# Fitting an antibody to a Streptomyces acyl carrier protein

The starting design was an antibody Fv, a pair of heavy and light variable domains, resting against the helices and loops of a Streptomyces acyl carrier protein.

Target sequence: MSAQDLDPRTLDAMVKEILALRLRVAPDQLSDAFTLEDLGMDSLLLAESLTALETRFDVVIDPVRFAERLTPSLSLGALISELAAQIGAAR

Starting design: VH: EVQLVQSGAEVKKPGASVKVSCKASGYNITIHAMHWVRQAPGQGLEWIGGIIIYLGMTVYRRKFQGRVTMTADTSTSTVYMELSSLRSEDTAVYYCAREHSDRSLDVWGQGTLVTVSS VL: DVQVTQSPSSLSASVGDRVTITCRSSQSLKYPLRKAGISWYLHKPGKAPQLLIYEASSRASGVPDRFSGSGSGTDFTLTISSLQPEDFATYYCMQLRFDSSTFGQGTKVEIK

Predicted complex (target, then binder):
Amino acid sequence: MSAQDLDPRTLDAMVKEILALRLRVAPDQLSDAFTLEDLGMDSLLLAESLTALETRFDVVIDPVRFAERLTPSLSLGALISELAAQIGAAR
Amino acid sequence: EVQLVQSGAEVKKPGASVKVSCKASGYNITIHAMHWVRQAPGQGLEWIGGIIIYLGMTVYRRKFQGRVTMTADTSTSTVYMELSSLRSEDTAVYYCAREHSDRSLDVWGQGTLVTVSS
Amino acid sequence: DVQVTQSPSSLSASVGDRVTITCRSSQSLKYPLRKAGISWYLHKPGKAPQLLIYEASSRASGVPDRFSGSGSGTDFTLTISSLQPEDFATYYCMQLRFDSSTFGQGTKVEIK
Repeated sequence: MSAQDLDPRTLDAMVKEILALRLRVAPDQLSDAFTLEDLGMDSLLLAESLTALETRFDVVIDPVRFAERLTPSLSLGALISELAAQIGAAR
Repeated sequence: EVQLVQSGAEVKKPGASVKVSCKASGYNITIHAMHWVRQAPGQGLEWIGGIIIYLGMTVYRRKFQGRVTMTADTSTSTVYMELSSLRSEDTAVYYCAREHSDRSLDVWGQGTLVTVSS
Repeated sequence: DVQVTQSPSSLSASVGDRVTITCRSSQSLKYPLRKAGISWYLHKPGKAPQLLIYEASSRASGVPDRFSGSGSGTDFTLTISSLQPEDFATYYCMQLRFDSSTFGQGTKVEIK
């Protein structure tokens, strides 16, 4: 499936589903308002999630582009938006 | 088996720099964070910082910012920590340690003694 | 910055004693979906630290069952149910977050 065939709302939902899988929760347990701190995010979990997204959408994700924003206070919604934007642009 | 093997002991004068290596085997160093921790004589463990290669991210404890640089060479599976402007209080054993997904440091190097003396 | 503070700084005990060490975080480490990123380490002079407990309460592989961890939020405890001769060491708690890590100051457990 090409990332160019997805509407932005569907892409955000697909990114969220992959993140939920890596956190071992159902997607409806995730609030976009959760911060990386609330999620207990760690570097391995994040890296595995990003590589899973690259594989699913056949794209390259550039974590350095948003590295300065990877702080405990970053919201899940902001993370999803950045990832979806990169996946959409790689079309 | 995961192993971390560090470079040998160093003796340095104040004002110099030291670069300690940590060669990893048995896992992918690009996605696990590598941490550096030291222990000065008579002191507790002190976190210095960490590097996450895949994320392009280094994080340093504030007291070391400006004096520490962490780098990696993925072709040799080696992480480096360089500490500059050395002082006598930088005398310590320096450890590298791998972060596990459970947010622990599960594998440690053997330690590298750095002695700073006039 | 999240700080962790251990209590006591040192203690004297005999083989067979029950030992309790506490670790207090300067802010809550209670997460909606994950256990606290608190781990406990044993450290002896001349050796690398050894992981004992991760995620507040889970025992690392090969660690004897006399070691247990508990707690949530701001207060965490390491318990050694029956102290053995090899357990005389300094113990550290550590918190780890995405972008930082902090060790407690250590608790030295000495033979009485």

The heavy chain covered a largely hydrophobic patch around target Leu44, Leu46 and Pro63, while the light chain faced the acidic Glu37, Asp38 and Asp42. Residues are numbered sequentially along each chain.

All structures here were predicted, and the binding outcomes were computed from them rather than measured. Each variant was compared with the baseline, the best design so far, and its swaps were kept only if it ranked higher.

## The light chain and the acidic stretch

Swapping light Arg34 to Thr was predicted to impair binding. Arginine had formed a salt bridge with target Asp42 and a hydrogen bond to the Gly40 backbone. Threonine could not be placed reliably, but a short, neutral side chain probably could not replace those bonds.

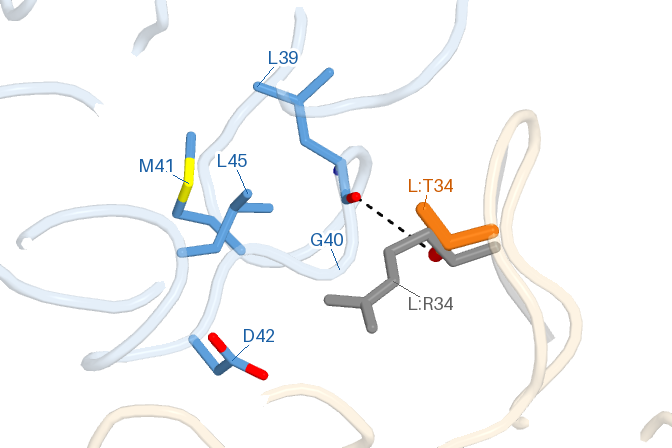
Light Arg34 to Thr, with the old side chain in gray, the new in orange, and target residues including Gly40 and Asp42 in blue. Only one of the repeated predictions is pictured each time, with dashes for its possible hydrogen bonds; only those that persist from model to model count as bonds in the text.

Pairing heavy Ile31 to Leu with light Tyr31 to Ile left the ranking about the same. The leucine only grazed target Leu44 and Ala47, where its predecessor had sat snugly. The new light isoleucine kept target Asp38 but let go of Glu37.

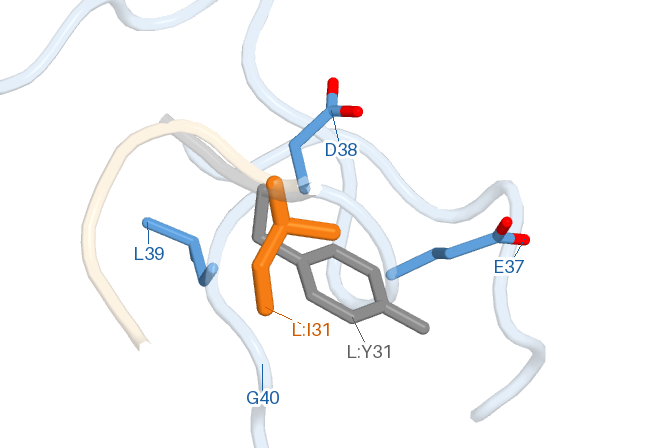
Light Tyr31 to Ile beside target Glu37 and Asp38.

Light Phe98 to Ile scored about level with the baseline. Both side chains met target Met41 and Asp42, and isoleucine exchanged Leu46 and Leu70 for Pro72, apparently an even trade of nonpolar contacts.

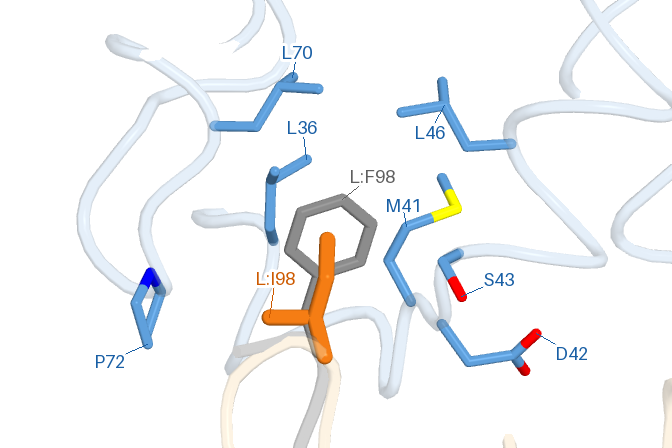
Light Phe98 to Ile among target Met41, Asp42, Leu70 and Pro72.

Light Asp99 to Phe was predicted to improve binding and entered the baseline. Aspartate had touched target Pro72, whereas phenylalanine lay against Asp42 and Ser43. Neighboring light Phe98 left target Asp42 and Leu46 for Leu36 and Pro72. This repacking may have helped, as may removing a negative charge near an acidic surface.

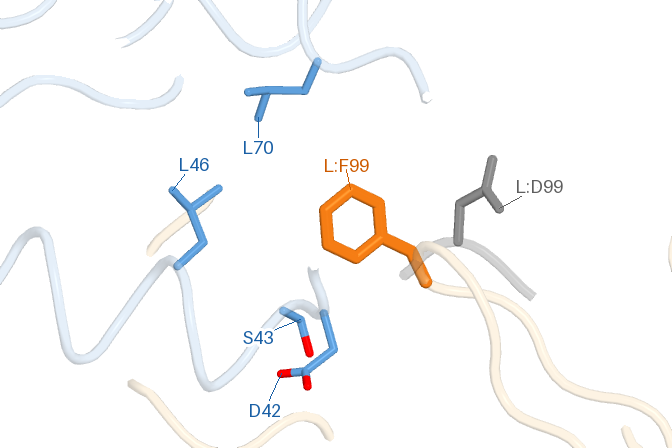
Light Asp99 to Phe near target Asp42 and Ser43, with the old binder overlaid on the new pose.

## The heavy chain along the Leu44 helix

With heavy Tyr54 to Trp and light Arg34 to Phe together, predicted binding was far weaker. Tryptophan stayed on the hydrophobic patch, hydrogen bonding to target Ser43 instead of Glu54. Phenylalanine still touched target Leu39 and Gly40 but lost arginine's salt bridge and backbone hydrogen bond. That loss is a plausible cause, given the threonine result, though the two swaps were not separated.

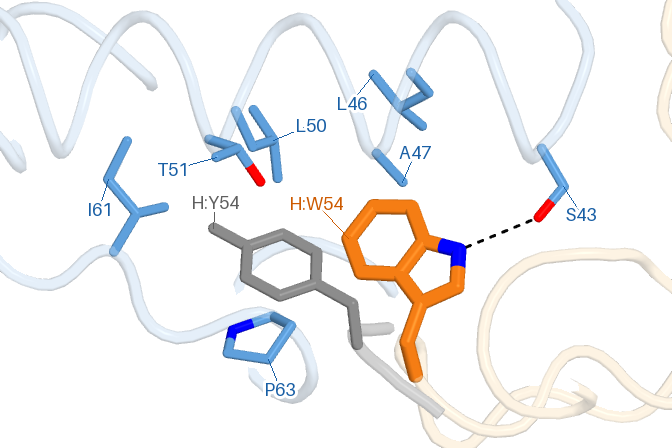
Heavy Tyr54 to Trp beside target Ser43, Leu46, Leu50 and Pro63.

Heavy His32 to Tyr made little difference to predicted binding. Either ring leaned on target Leu44, and the larger one found no additional partner.

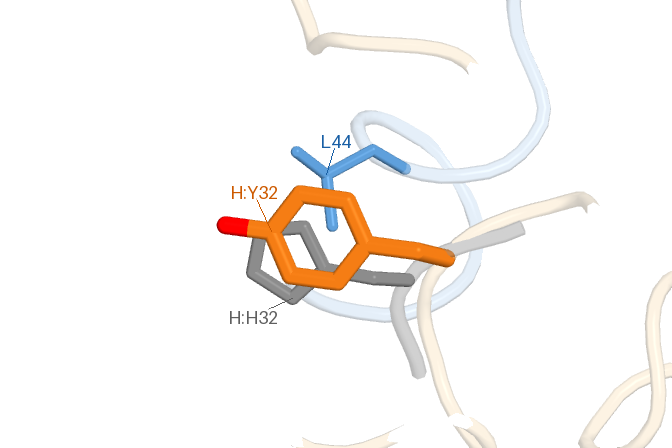
Heavy His32 to Tyr next to target Leu44.

A variant combining heavy His100 to Tyr and heavy Asp102 to Gly scored above the baseline, and both swaps were kept. The contacts explain little: tyrosine brushed target Leu44 as histidine had, and heavy Ser101 lost touch with it. Glycine skimmed target Asp42, while the aspartate had lacked a consistent partner. Shedding another negative charge or loosening the loop might have contributed.

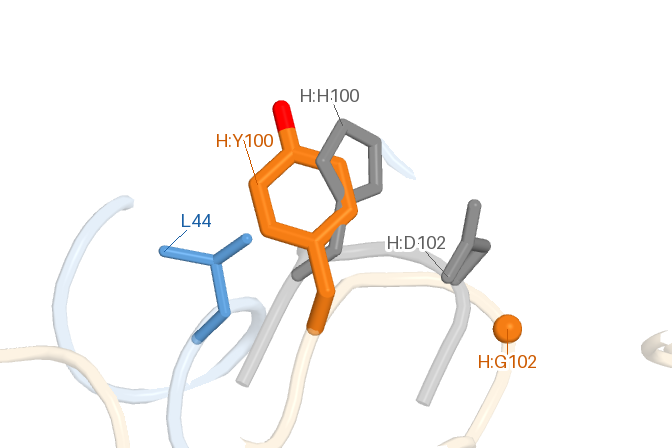
Heavy His100 to Tyr and heavy Asp102 to Gly, with target Leu44.

## The first light loop and the hydrophobic patch

Light Pro32 to Gly ranked lower. Proline had nestled against target Phe34 and Asp38, while glycine managed only a glancing contact with Asp38, and light Tyr31 lost target Glu37. The proline ring probably supplied both contact surface and loop stiffness.

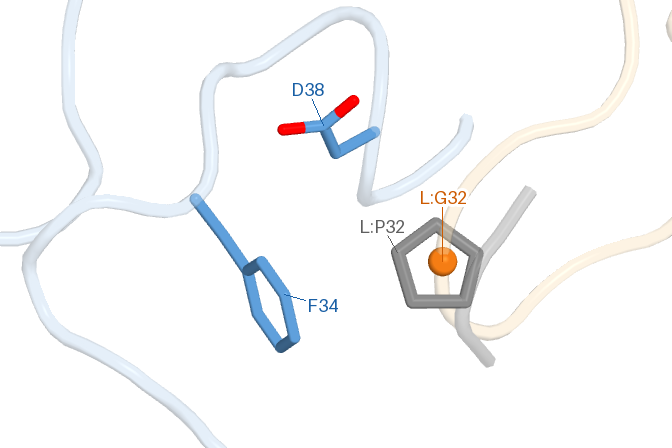
Light Pro32 to Gly near target Phe34 and Asp38.

Changing light Tyr31 to Pro left predicted binding essentially unchanged. Contact moved from target Glu37 to Asp38, suggesting that the aromatic ring offered nothing special here.

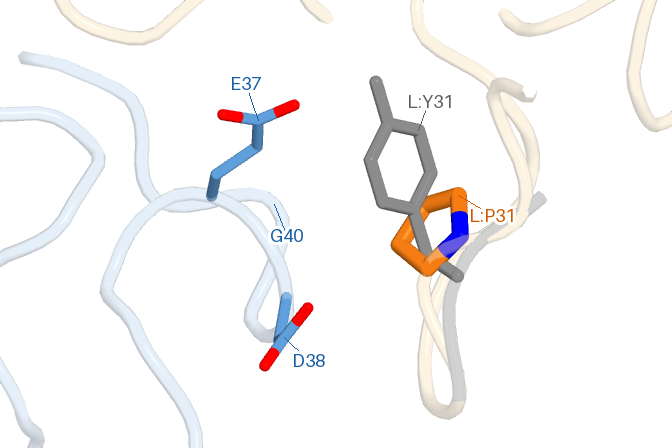
Light Tyr31 to Pro beside target Glu37, Asp38 and Gly40.

The heavy Leu55 to Gln variant was predicted to bind far worse. Leucine had spanned target Leu46 and Pro63, but glutamine retained only Leu46. A polar amide likely paid a price for leaving water without finding a hydrogen bond on this nonpolar surface.

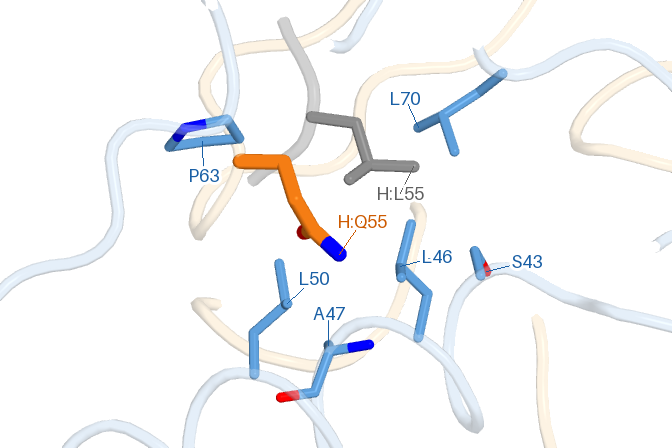
Heavy Leu55 to Gln among target Leu46, Pro63 and Leu70.

Together, light Leu33 to Tyr and light Arg97 to Gln roughly tied with the baseline. Tyrosine kept target Val25 and Phe34, added Leu30 and Leu39, and hydrogen bonded to the Gln29 backbone. Glutamine replaced the salt bridge to target Glu37 with a hydrogen bond. A gain may have offset a loss, or neither swap mattered much.

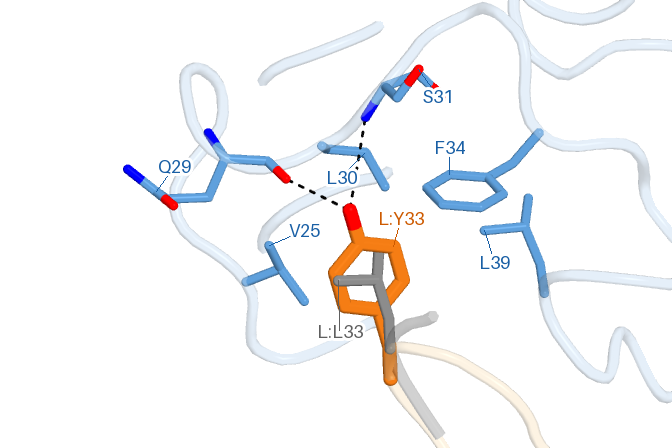
Light Leu33 to Tyr near target Val25, Gln29, Leu30 and Phe34.

With light Tyr31 to Arg, predicted binding was stronger, and this became the baseline. Tyrosine had simply rested on target Glu37. Arginine formed a salt bridge with it, hydrogen bonded to its backbone and also reached Asp38. Elsewhere, heavy Tyr54 gained hydrogen bonds to the target backbone. Complementary charge would explain why arginine helped where the uncharged replacements had not.

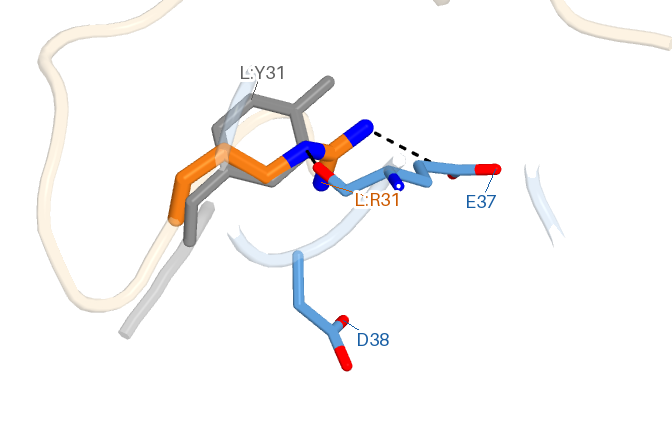
Light Tyr31 to Arg beside target Glu37 and Asp38.

## The surface from Pro63 to Pro72

Heavy Tyr54 to Leu scored below the baseline. Leucine still met target Ala47 and Pro63 but gave up Leu46, Leu50 and the hydrogen bonds to the Ser43 and Ala47 backbone. Hydrophobicity alone seemed insufficient without tyrosine's reach and hydroxyl group.

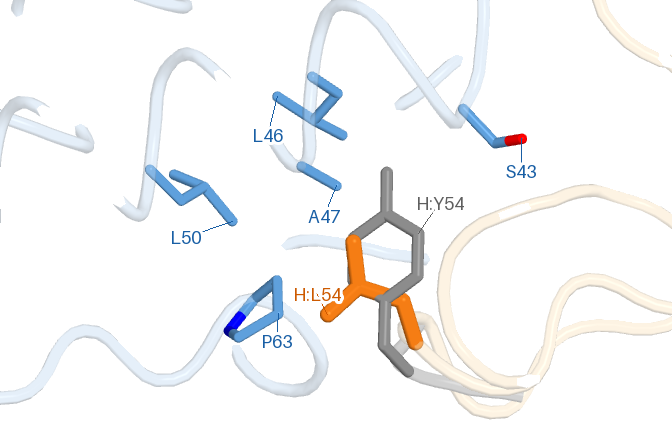
Heavy Tyr54 to Leu among target Ser43, Ala47, Leu50 and Pro63.

Combining heavy Leu55 to Val with light Arg97 to Gly was predicted to impair binding. The shorter valine held target Leu46 and Pro63 but missed Leu70, and glycine forfeited the salt bridge to target Glu37. Heavy Tyr54 also lost its hydrogen bonds to the target backbone. Either swap, or both, could have been responsible.

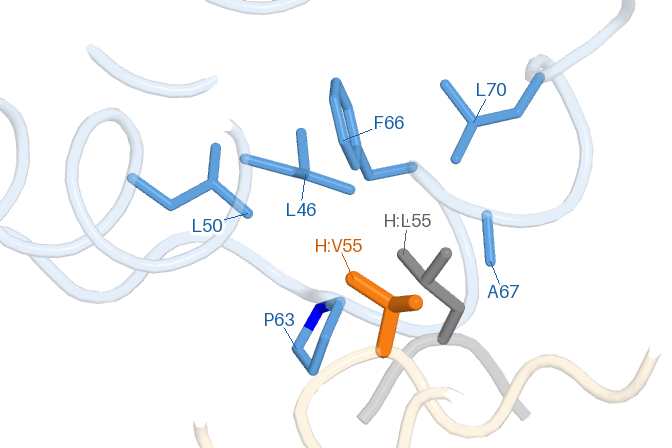
Heavy Leu55 to Val near target Leu46, Pro63 and Leu70.

Light Phe98 to Ile came up again and this time ranked lower. Isoleucine kept target Leu36, Met41 and Pro72 but lost Leu70 and Thr71, while light Arg34 lost its bonds to target Gly40 and Asp42. The large ring appeared to matter more once the surrounding interface had changed.

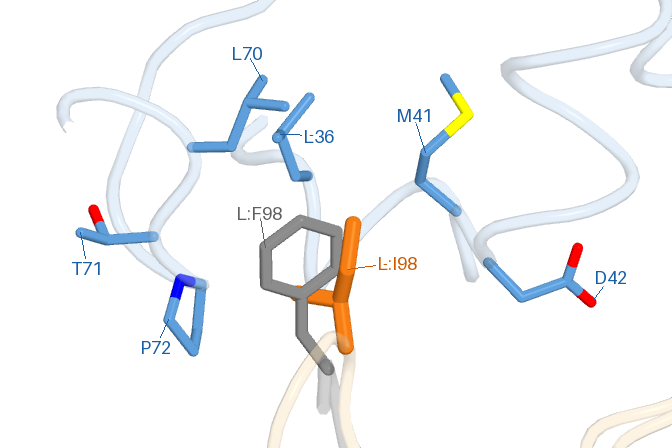
Light Phe98 to Ile among target Leu36, Met41, Leu70, Thr71 and Pro72.

## The interface as a whole

The best design carried light Tyr31 to Arg, light Asp99 to Phe, heavy His100 to Tyr and heavy Asp102 to Gly. It ranked far higher than the start, with moderate confidence in its predicted interface.

Best design: VH: EVQLVQSGAEVKKPGASVKVSCKASGYNITIHAMHWVRQAPGQGLEWIGGIIIYLGMTVYRRKFQGRVTMTADTSTSTVYMELSSLRSEDTAVYYCAREYSGRSLDVWGQGTLVTVSS VL: DVQVTQSPSSLSASVGDRVTITCRSSQSLKRPLRKAGISWYLHKPGKAPQLLIYEASSRASGVPDRFSGSGSGTDFTLTISSLQPEDFATYYCMQLRFFSSTFGQGTKVEIK

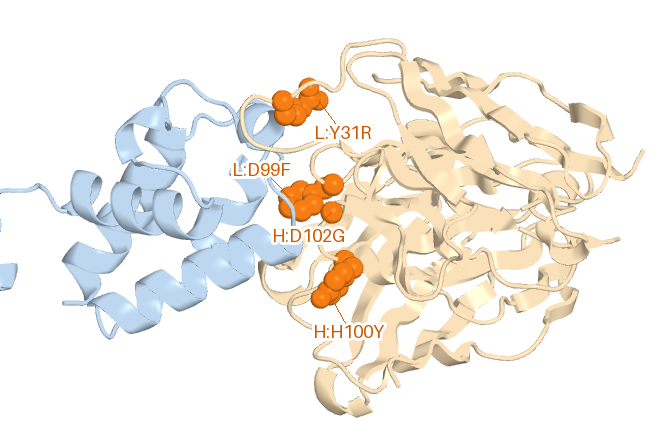
The whole final complex, with the target in pale blue, the binder in pale orange and the side chains that differ from the start as orange spheres.

The predictions favor positive charge facing the target's acidic stretch, with arginines at light 31 and 34 pairing with target Glu37 and Asp42. Light Arg97 also bridged to Glu37, though its contribution was never isolated. They also favor phenylalanine over aspartate at light 99, and the combination of heavy Tyr100 and Gly102.

On the nonpolar surfaces, they favor a hydrogen-bonding aromatic at heavy 54, leucine at heavy 55, a large ring at light 98 and proline at light 32. The changes to avoid appear to be shrinking these side chains, making heavy 55 polar, removing the arginine at light 34, and placing acidic residues near target Asp42.